# Mutating a minibinder against a Streptomyces Knr4/Smi1-like protein

The target was a Knr4/Smi1-like domain-containing protein from Streptomyces.

Target sequence: MSIEFETTGPGADAALLAAFEGRTGLRIPVACRQLLHRHNGGELPSNFLDTPTGRDVGVGVTEMLGVDTGDDCDIEVRLRELRGRAPDWFLPLFDAECGNVVGVSVSDSDEGRVYFWDHEREGTGRAVVEVADTLDAFMESLRPVDDWDDEDN

Starting minibinder: SKAAEDALWKFLMAIDNELMKAKSKEEHRAVYKKYFDAYGVTGQNKEFLVKVLKEMNAAKSVEEKREVFMRYFGNDEWKLESFARMVARGLRRQ

The two are predicted to dock like this:
Amino acid sequence: MSIEFETTGPGADAALLAAFEGRTGLRIPVACRQLLHRHNGGELPSNFLDTPTGRDVGVGVTEMLGVDTGDDCDIEVRLRELRGRAPDWFLPLFDAECGNVVGVSVSDSDEGRVYFWDHEREGTGRAVVEVADTLDAFMESLRPVDDWDDEDN
Amino acid sequence: SKAAEDALWKFLMAIDNELMKAKSKEEHRAVYKKYFDAYGVTGQNKEFLVKVLKEMNAAKSVEEKREVFMRYFGNDEWKLESFARMVARGLRRQ
């Protein structure tokens, strides 16, 4: 499935991804590898993820992270920042609004399943919530932003 | 970081300064819309920043506005950096 990016990096080749796996000890799930091969990070149009909280206002998924991007939209940078904060099986893949992160499981039991890490629930044991069975399903669930509700201001 | 803090502070104070000049609810909405559209501020980012800006605008002095800012961001470096990235993205689009 193609995803439309406002900006995107050149695709990550196998050597780049293998180097990442060697440095981190993580195995990139196949769907993530395929996506990174097509697009090594990039800025997204403002897309919503309906959060499990059921709020009227969803959360924007704003940037896809990449491997060796040279800036802070980098999977390895986010992994280091999340150390001790998110589960060790959580591979970050997208930044979301308000410091939230979307990632995939690298655990053998649910590899490739997509999770939302909620910064406001950090330390509660309930910060990570499943949002899709697969990366493709997650991407198909994203919606255009419905961004102005003047009643709230 | 200090750079992220300074960038976010500058962004919010620019909005607050225009809110201080606005004389009606309609003008306030126009100020919010101007900045939020230009910087791609939607969803939960919008909800959170409106809350912060309403408190900053209600404060009587720059010192008190800084205290509001630090209450929301001073002990949450993670959130500060996230909003600083949002500001940086908005600047790149302009």

All structures and effects on binding described here were computed, and none has been checked by experiment.

## Along helix 5

The first design carried p.Trp78Met, in binder helix 5, and its predicted binding was stronger than that of the start. The tryptophan had lain against target Arg78, Glu81, Leu82, Arg85, Gly99, Trp117 and His119, with a hydrogen bond to the Gly99 backbone. Methionine kept only Glu81, Leu82 and Trp117, but new hydrogen bonds joined binder Asn45 to target Glu97 and binder Ser82 to the target Cys98 backbone. A slimmer, flexible side chain may have let the surrounding interface settle more comfortably. This design became the incumbent.

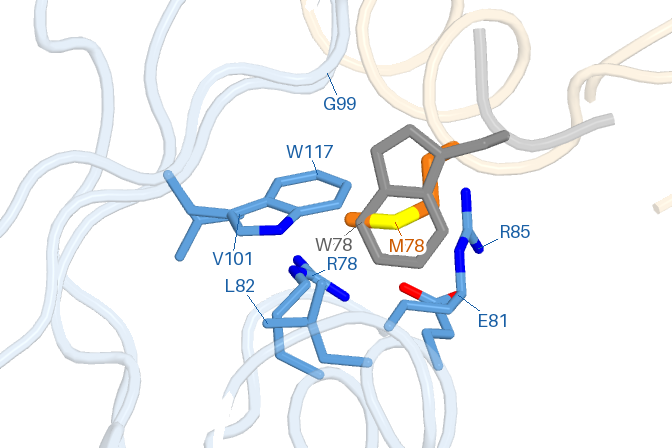
The p.Trp78Met site, with the old side chain in gray, the new one in orange and target residues, including Glu81, Leu82 and Trp117, in blue. Throughout, dashed lines are the polar contacts of just the one model drawn; the text goes by what most predictions agree on, which may be fewer bonds.

Next door, p.Lys79Arg left the ranking essentially unchanged. Lysine and arginine each formed a salt bridge with target Glu120, so either positive group seemed to serve. Binder Arg89 also switched partners, with no net benefit, and the incumbent kept its lysine.

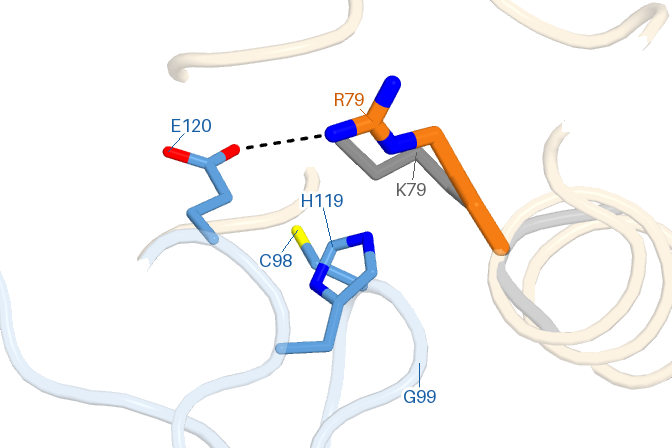
The p.Lys79Arg mutation beside target His119 and Glu120.

Shortening a nearby acidic side chain with p.Glu77Asp was predicted to improve binding. Glutamate had found no lasting partner on the target, whereas aspartate formed a salt bridge with target Arg85. Since the charge was the same, the shorter chain probably held it in a more useful place. Binder Met78 meanwhile traded target Glu81 and Leu82 for His119. Asp77 joined Met78 in the new incumbent.

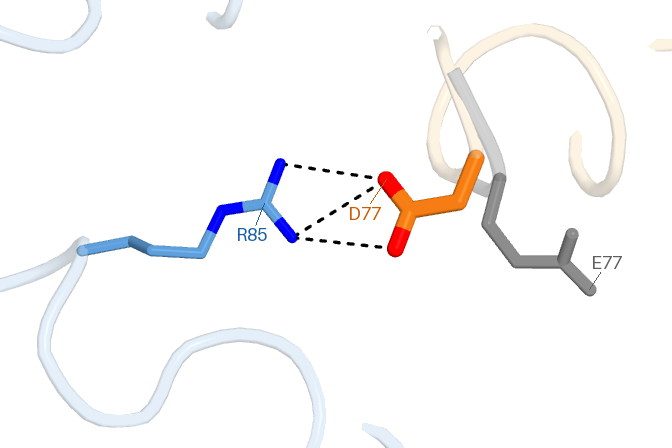
The p.Glu77Asp mutation with target Arg85.

Farther along the helix, p.Arg89Asp ranked far worse than the incumbent. Arginine had rested against target Glu43, Thr62 and Glu63 and formed a salt bridge with Glu63. Aspartate put a negative charge beside that same glutamate, and the bridge from binder Arg92 to target Glu43 disappeared too. Turning attraction into repulsion in such an acidic patch likely explained the size of the drop. Arg89 stayed.

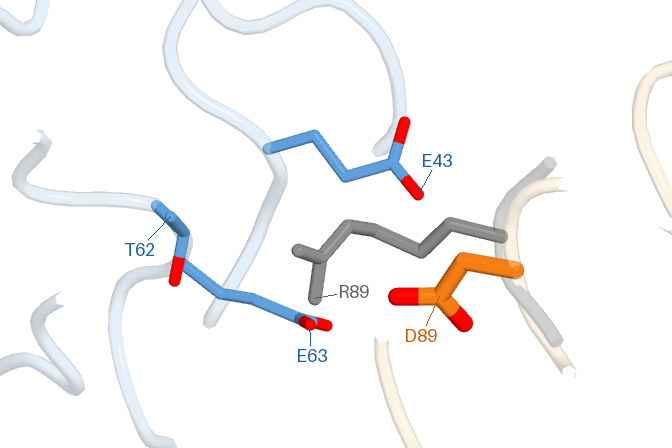
The p.Arg89Asp site with target Glu43, Thr62 and Glu63.

## Helices 1 and 2 and the target's tail

The double mutation p.Ala4Asp/p.Tyr32Arg was computed to be favorable. Binder position 4, in helix 1, had no persistent target contact before or after. In helix 2, Tyr32 had touched target Asn153, while Arg32 formed a salt bridge with Asp150 in the target's acidic C-terminal tail. Helix 3 also engaged that tail more fully: binder Lys46 gained a hydrogen bond to the target Trp148 backbone, and binder Glu47 and Val50 met target Trp148 and Asp150, respectively. The added charge pairing was a plausible explanation, but neither mutation was tried alone, so the credit belonged to the pair. Both were carried forward.

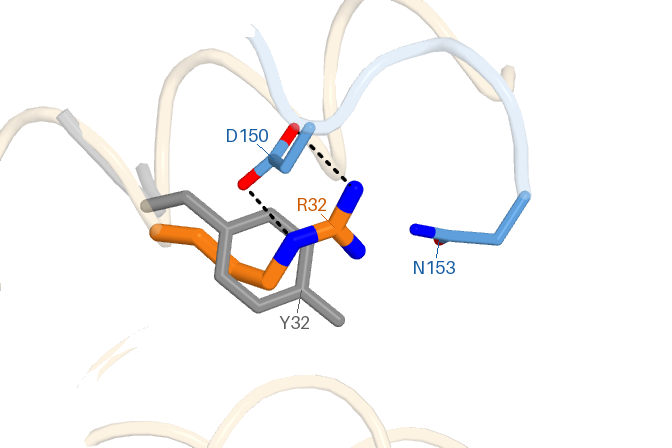
The p.Tyr32Arg mutation near target Asp150 and Asn153.

## Helices 3 and 5 across the target's surface

On this new incumbent, the reversion p.Met78Trp made predicted binding much weaker. Tryptophan kept all of methionine's partners and added target Arg78, Arg85 and the hydrogen bond to the Gly99 backbone. However, binder Asp77 lost its salt bridge to target Arg85, and binder Asn45 lost its backbone hydrogen bond to target Glu97. As in the first design, the bulky ring seemed to make its own contacts at the expense of others. Methionine was retained.

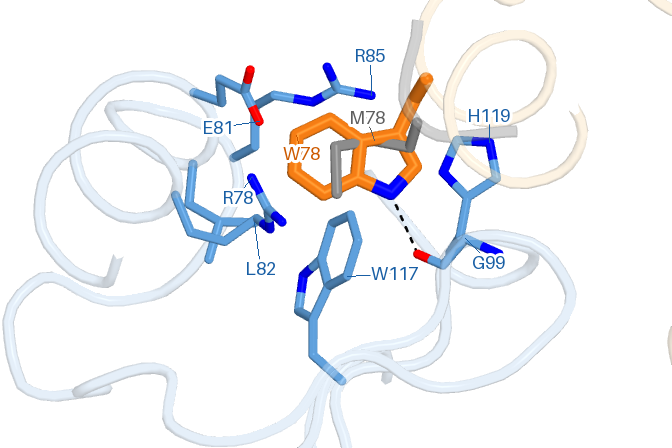
The p.Met78Trp mutation among target Arg78, Glu81, Leu82, Arg85, Gly99, Trp117 and His119.

A design with p.Arg89Ile was inferior by the score. In the incumbent, binder Arg89 now formed salt bridges with target Glu6, Glu43 and Glu63, plus hydrogen bonds to the backbones of target Leu44 and Thr62. Isoleucine still touched Glu43 and Glu63, but a hydrocarbon side chain offered neither charge nor hydrogen bond donors. Filling the space was apparently not enough, and the mutation was dropped.

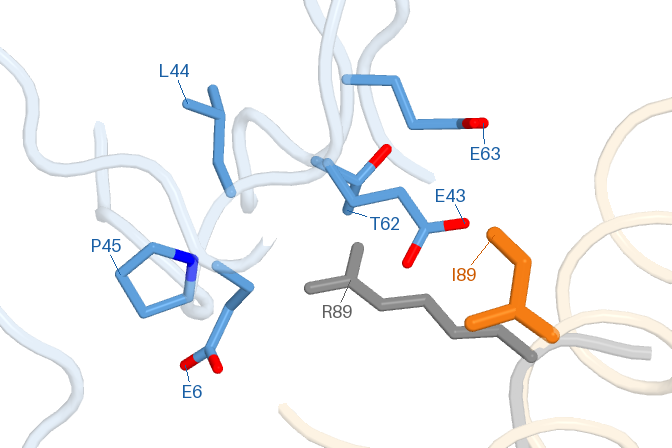
The p.Arg89Ile site with target Glu6, Glu43, Leu44, Thr62 and Glu63.

The combination p.Phe36Met/p.Asn45Arg was predicted to impair binding. In binder helix 2, Phe36 had only grazed target Asp150, and methionine made no consistent contact. In helix 3, Arg45 preserved the packing and backbone hydrogen bond with target Glu97 but lacked asparagine's hydrogen bond to the target Cys98 backbone. A short amide may have fitted that loop better than a long cation, although the effects of the two mutations could not be separated. Neither was kept.

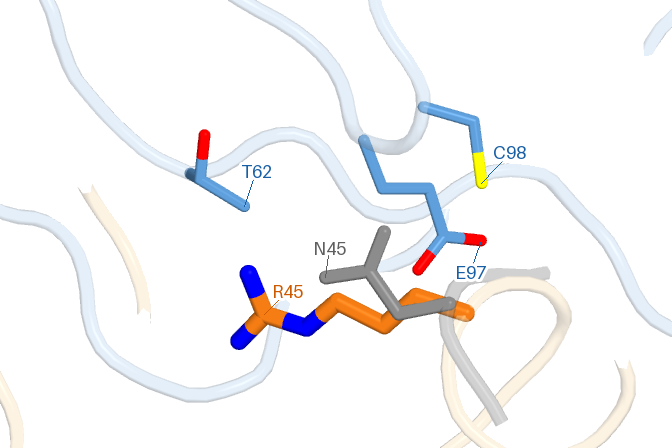
The p.Asn45Arg mutation beside target Thr62, Glu97 and Cys98.

Adding a hydroxyl in helix 5 through p.Phe83Tyr was computed to be strongly unfavorable. Both rings sat against target Cys98, while packing was lost between binder Met78 and target Leu82 and between binder Ser82 and target Cys98. Those modest changes did not readily explain so large a penalty. Perhaps the hydroxyl lacked room or a polar partner. The incumbent held.

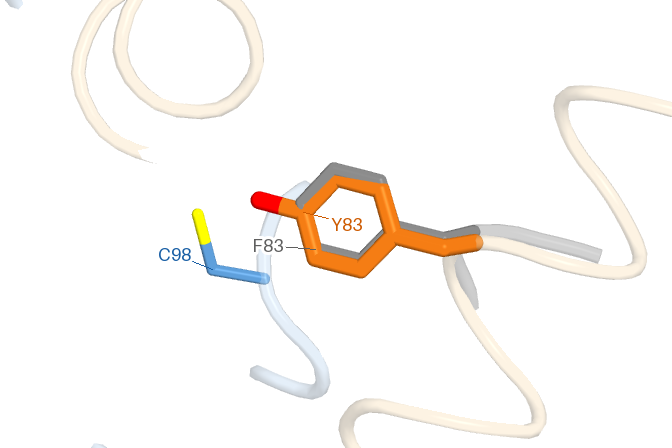
The p.Phe83Tyr mutation with target Cys98.

With p.Met78Arg/p.Phe83Tyr, the design ranked far below the incumbent. The binder's new arginine formed a salt bridge with target Glu81 and a hydrogen bond to the target Gly99 backbone, but it gave up target Leu82 and came close to the positive charge of target Arg78. Binder Tyr83 again touched target Cys98. Because the tyrosine alone had already been very costly, this design said little about arginine at position 78. Both mutations were discarded.

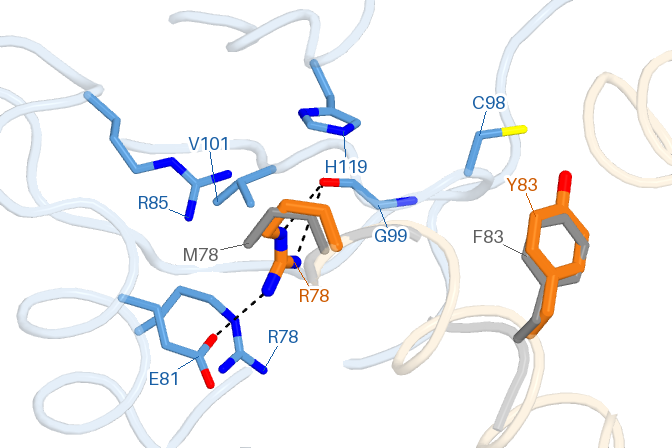
The p.Met78Arg/p.Phe83Tyr sites with target Arg78, Glu81, Arg85, Cys98 and Gly99.

Predicted binding was weaker with p.Arg89Ser. Serine only brushed target Glu43 and reproduced none of arginine's salt bridges or backbone hydrogen bonds. A small, neutral polar group presumably lacked both the reach and the charge for this patch, so Arg89 remained. The penalty was milder than with aspartate on an earlier incumbent, consistent with an extra cost for reversing the charge.

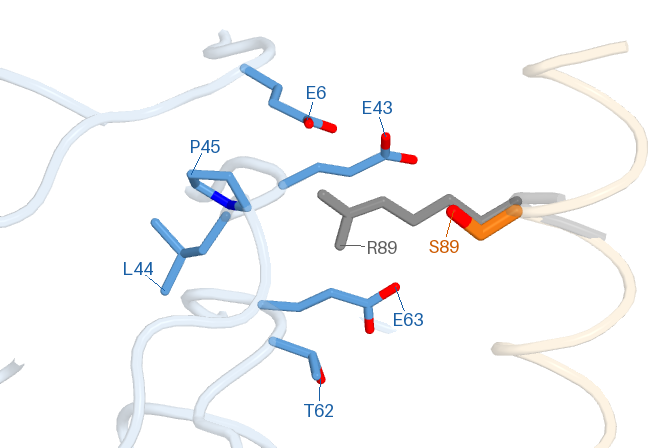
The p.Arg89Ser mutation near target Glu6, Glu43 and Glu63.

In helix 3, p.Glu47Trp ranked worse and was not adopted. Glutamate had paired with target Arg55 while also lying against target Trp148. Tryptophan maintained the Trp148 contact but could not form the salt bridge. Binder Gln44 picked up a hydrogen bond to target Arg55 and lost touch with target Val57. The charge pair seemed to be worth more here than additional aromatic surface.

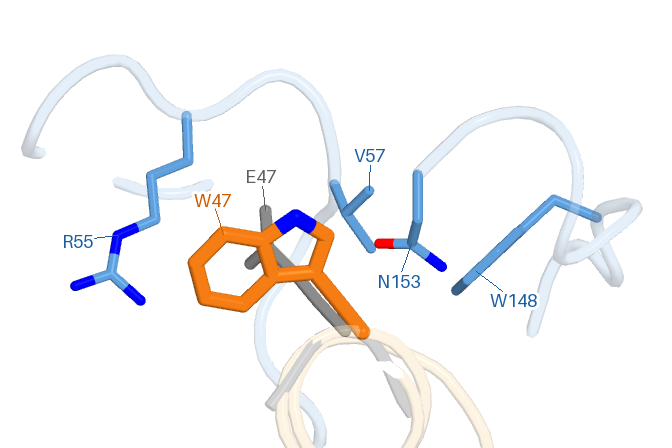
The p.Glu47Trp site with target Arg55, Val57, Trp148 and Asn153.

Also in helix 3, p.Gln44Tyr/p.Lys46Arg came out about level with the incumbent. Binder Tyr44 covered target Arg55, Val57, Gly58 and Val59 as glutamine had, and reached Cys98 as well, but the hydrogen bonds to the Val57 and Gly58 backbones were gone. Binder Arg46 held on to target Trp148 while losing lysine's salt bridge to target Asp147. New contacts, including binder Phe48 against target Cys98, may have balanced the losses. The incumbent was unchanged.

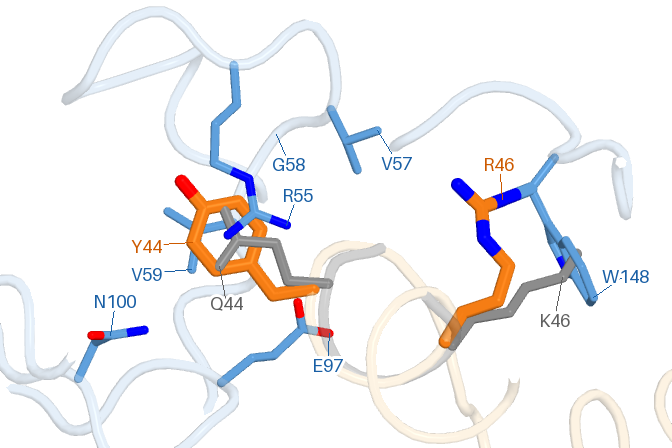
The p.Gln44Tyr/p.Lys46Arg sites with target Arg55, Val57, Gly58, Val59, Glu97 and Trp148.

On its own, p.Lys46Arg was computed to be roughly neutral. Lysine's salt bridge to target Asp147, its hydrogen bond to the target Trp148 backbone and its contact with target Asp150 all vanished, leaving just the packing against Trp148. The contacts did not explain why this cost so little. Together with the previous design, the result suggested that tyrosine at binder position 44 was also tolerated, at least alongside Arg46. Lysine stayed in place.

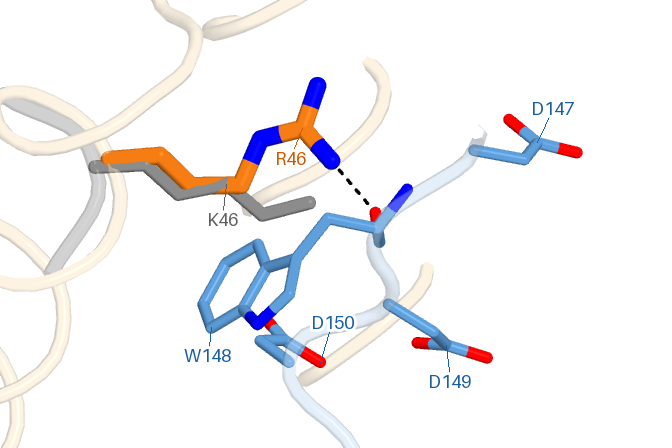
The p.Lys46Arg mutation beside target Asp147, Trp148, Asp149 and Asp150.

Back in helix 5, p.Phe83Met/p.Arg89Lys was inferior to the incumbent by the score. Binder Met83 made only marginal contact with target Cys98, where the phenyl ring had rested. Binder Lys89 retained the salt bridge to target Glu6 and the hydrogen bond to the target Leu44 backbone, but lost target Glu43, Thr62 and Glu63. Lysine's single amino group probably could not span the patch as arginine's broad guanidinium did, though either mutation could have caused the decline. Neither was carried forward.

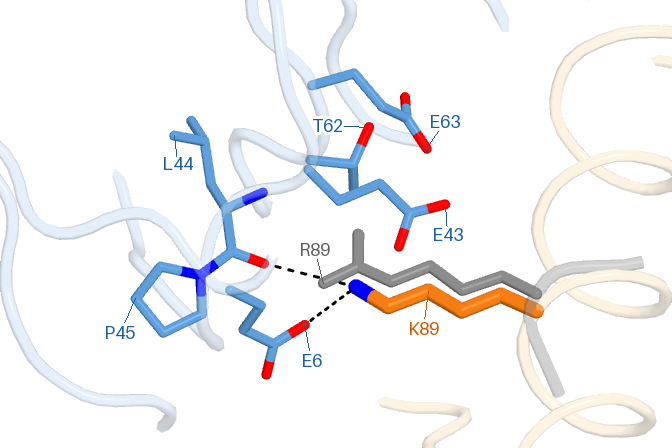
The p.Arg89Lys site with target Glu6, Glu43, Leu44, Thr62 and Glu63.

## The whole interface

The best design overall was p.Ala4Asp/p.Tyr32Arg/p.Glu77Asp/p.Trp78Met. It ranked far better than the start, and its interface was predicted with confidence.

Final sequence: SKADEDALWKFLMAIDNELMKAKSKEEHRAVRKKYFDAYGVTGQNKEFLVKVLKEMNAAKSVEEKREVFMRYFGNDDMKLESFARMVARGLRRQ

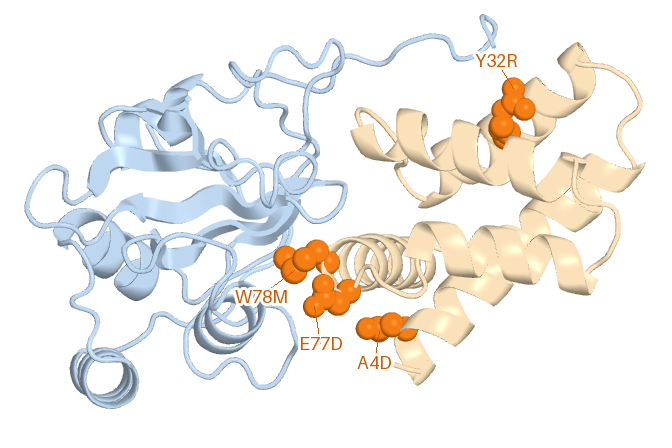
The final complex, with the target in pale blue, the binder in pale orange and the side chains that differ from the start as orange spheres.

For this target, the predictions favored a helix 5 whose charges matched the local surface. Binder Arg85, Arg89 and Arg92 faced acidic residues, and every design that replaced Arg89 ranked worse. Near the helix's start, binder Asp77 paired with target Arg85, and either lysine or arginine at position 79 suited target Glu120. The preferred hydrophobic residues were a flexible methionine at binder position 78, against target Leu82 and Trp117, and phenylalanine at 83, against target Cys98.

In helix 3, the predictions favored keeping binder Glu47 opposite target Arg55, while positions 44 and 46 appeared more forgiving. Binder Asn45 and Ser82 supplied hydrogen bonds to the target backbone around Cys98, and binder Arg32 reached the acidic tail, although Ser82 was never varied and positions 32 and 45 were changed only in pairs. The choices to avoid, by these predictions, were aspartate, isoleucine or serine at binder position 89, tyrosine at 83, and tryptophan at 47 or 78, even where the larger side chain touched more of the target.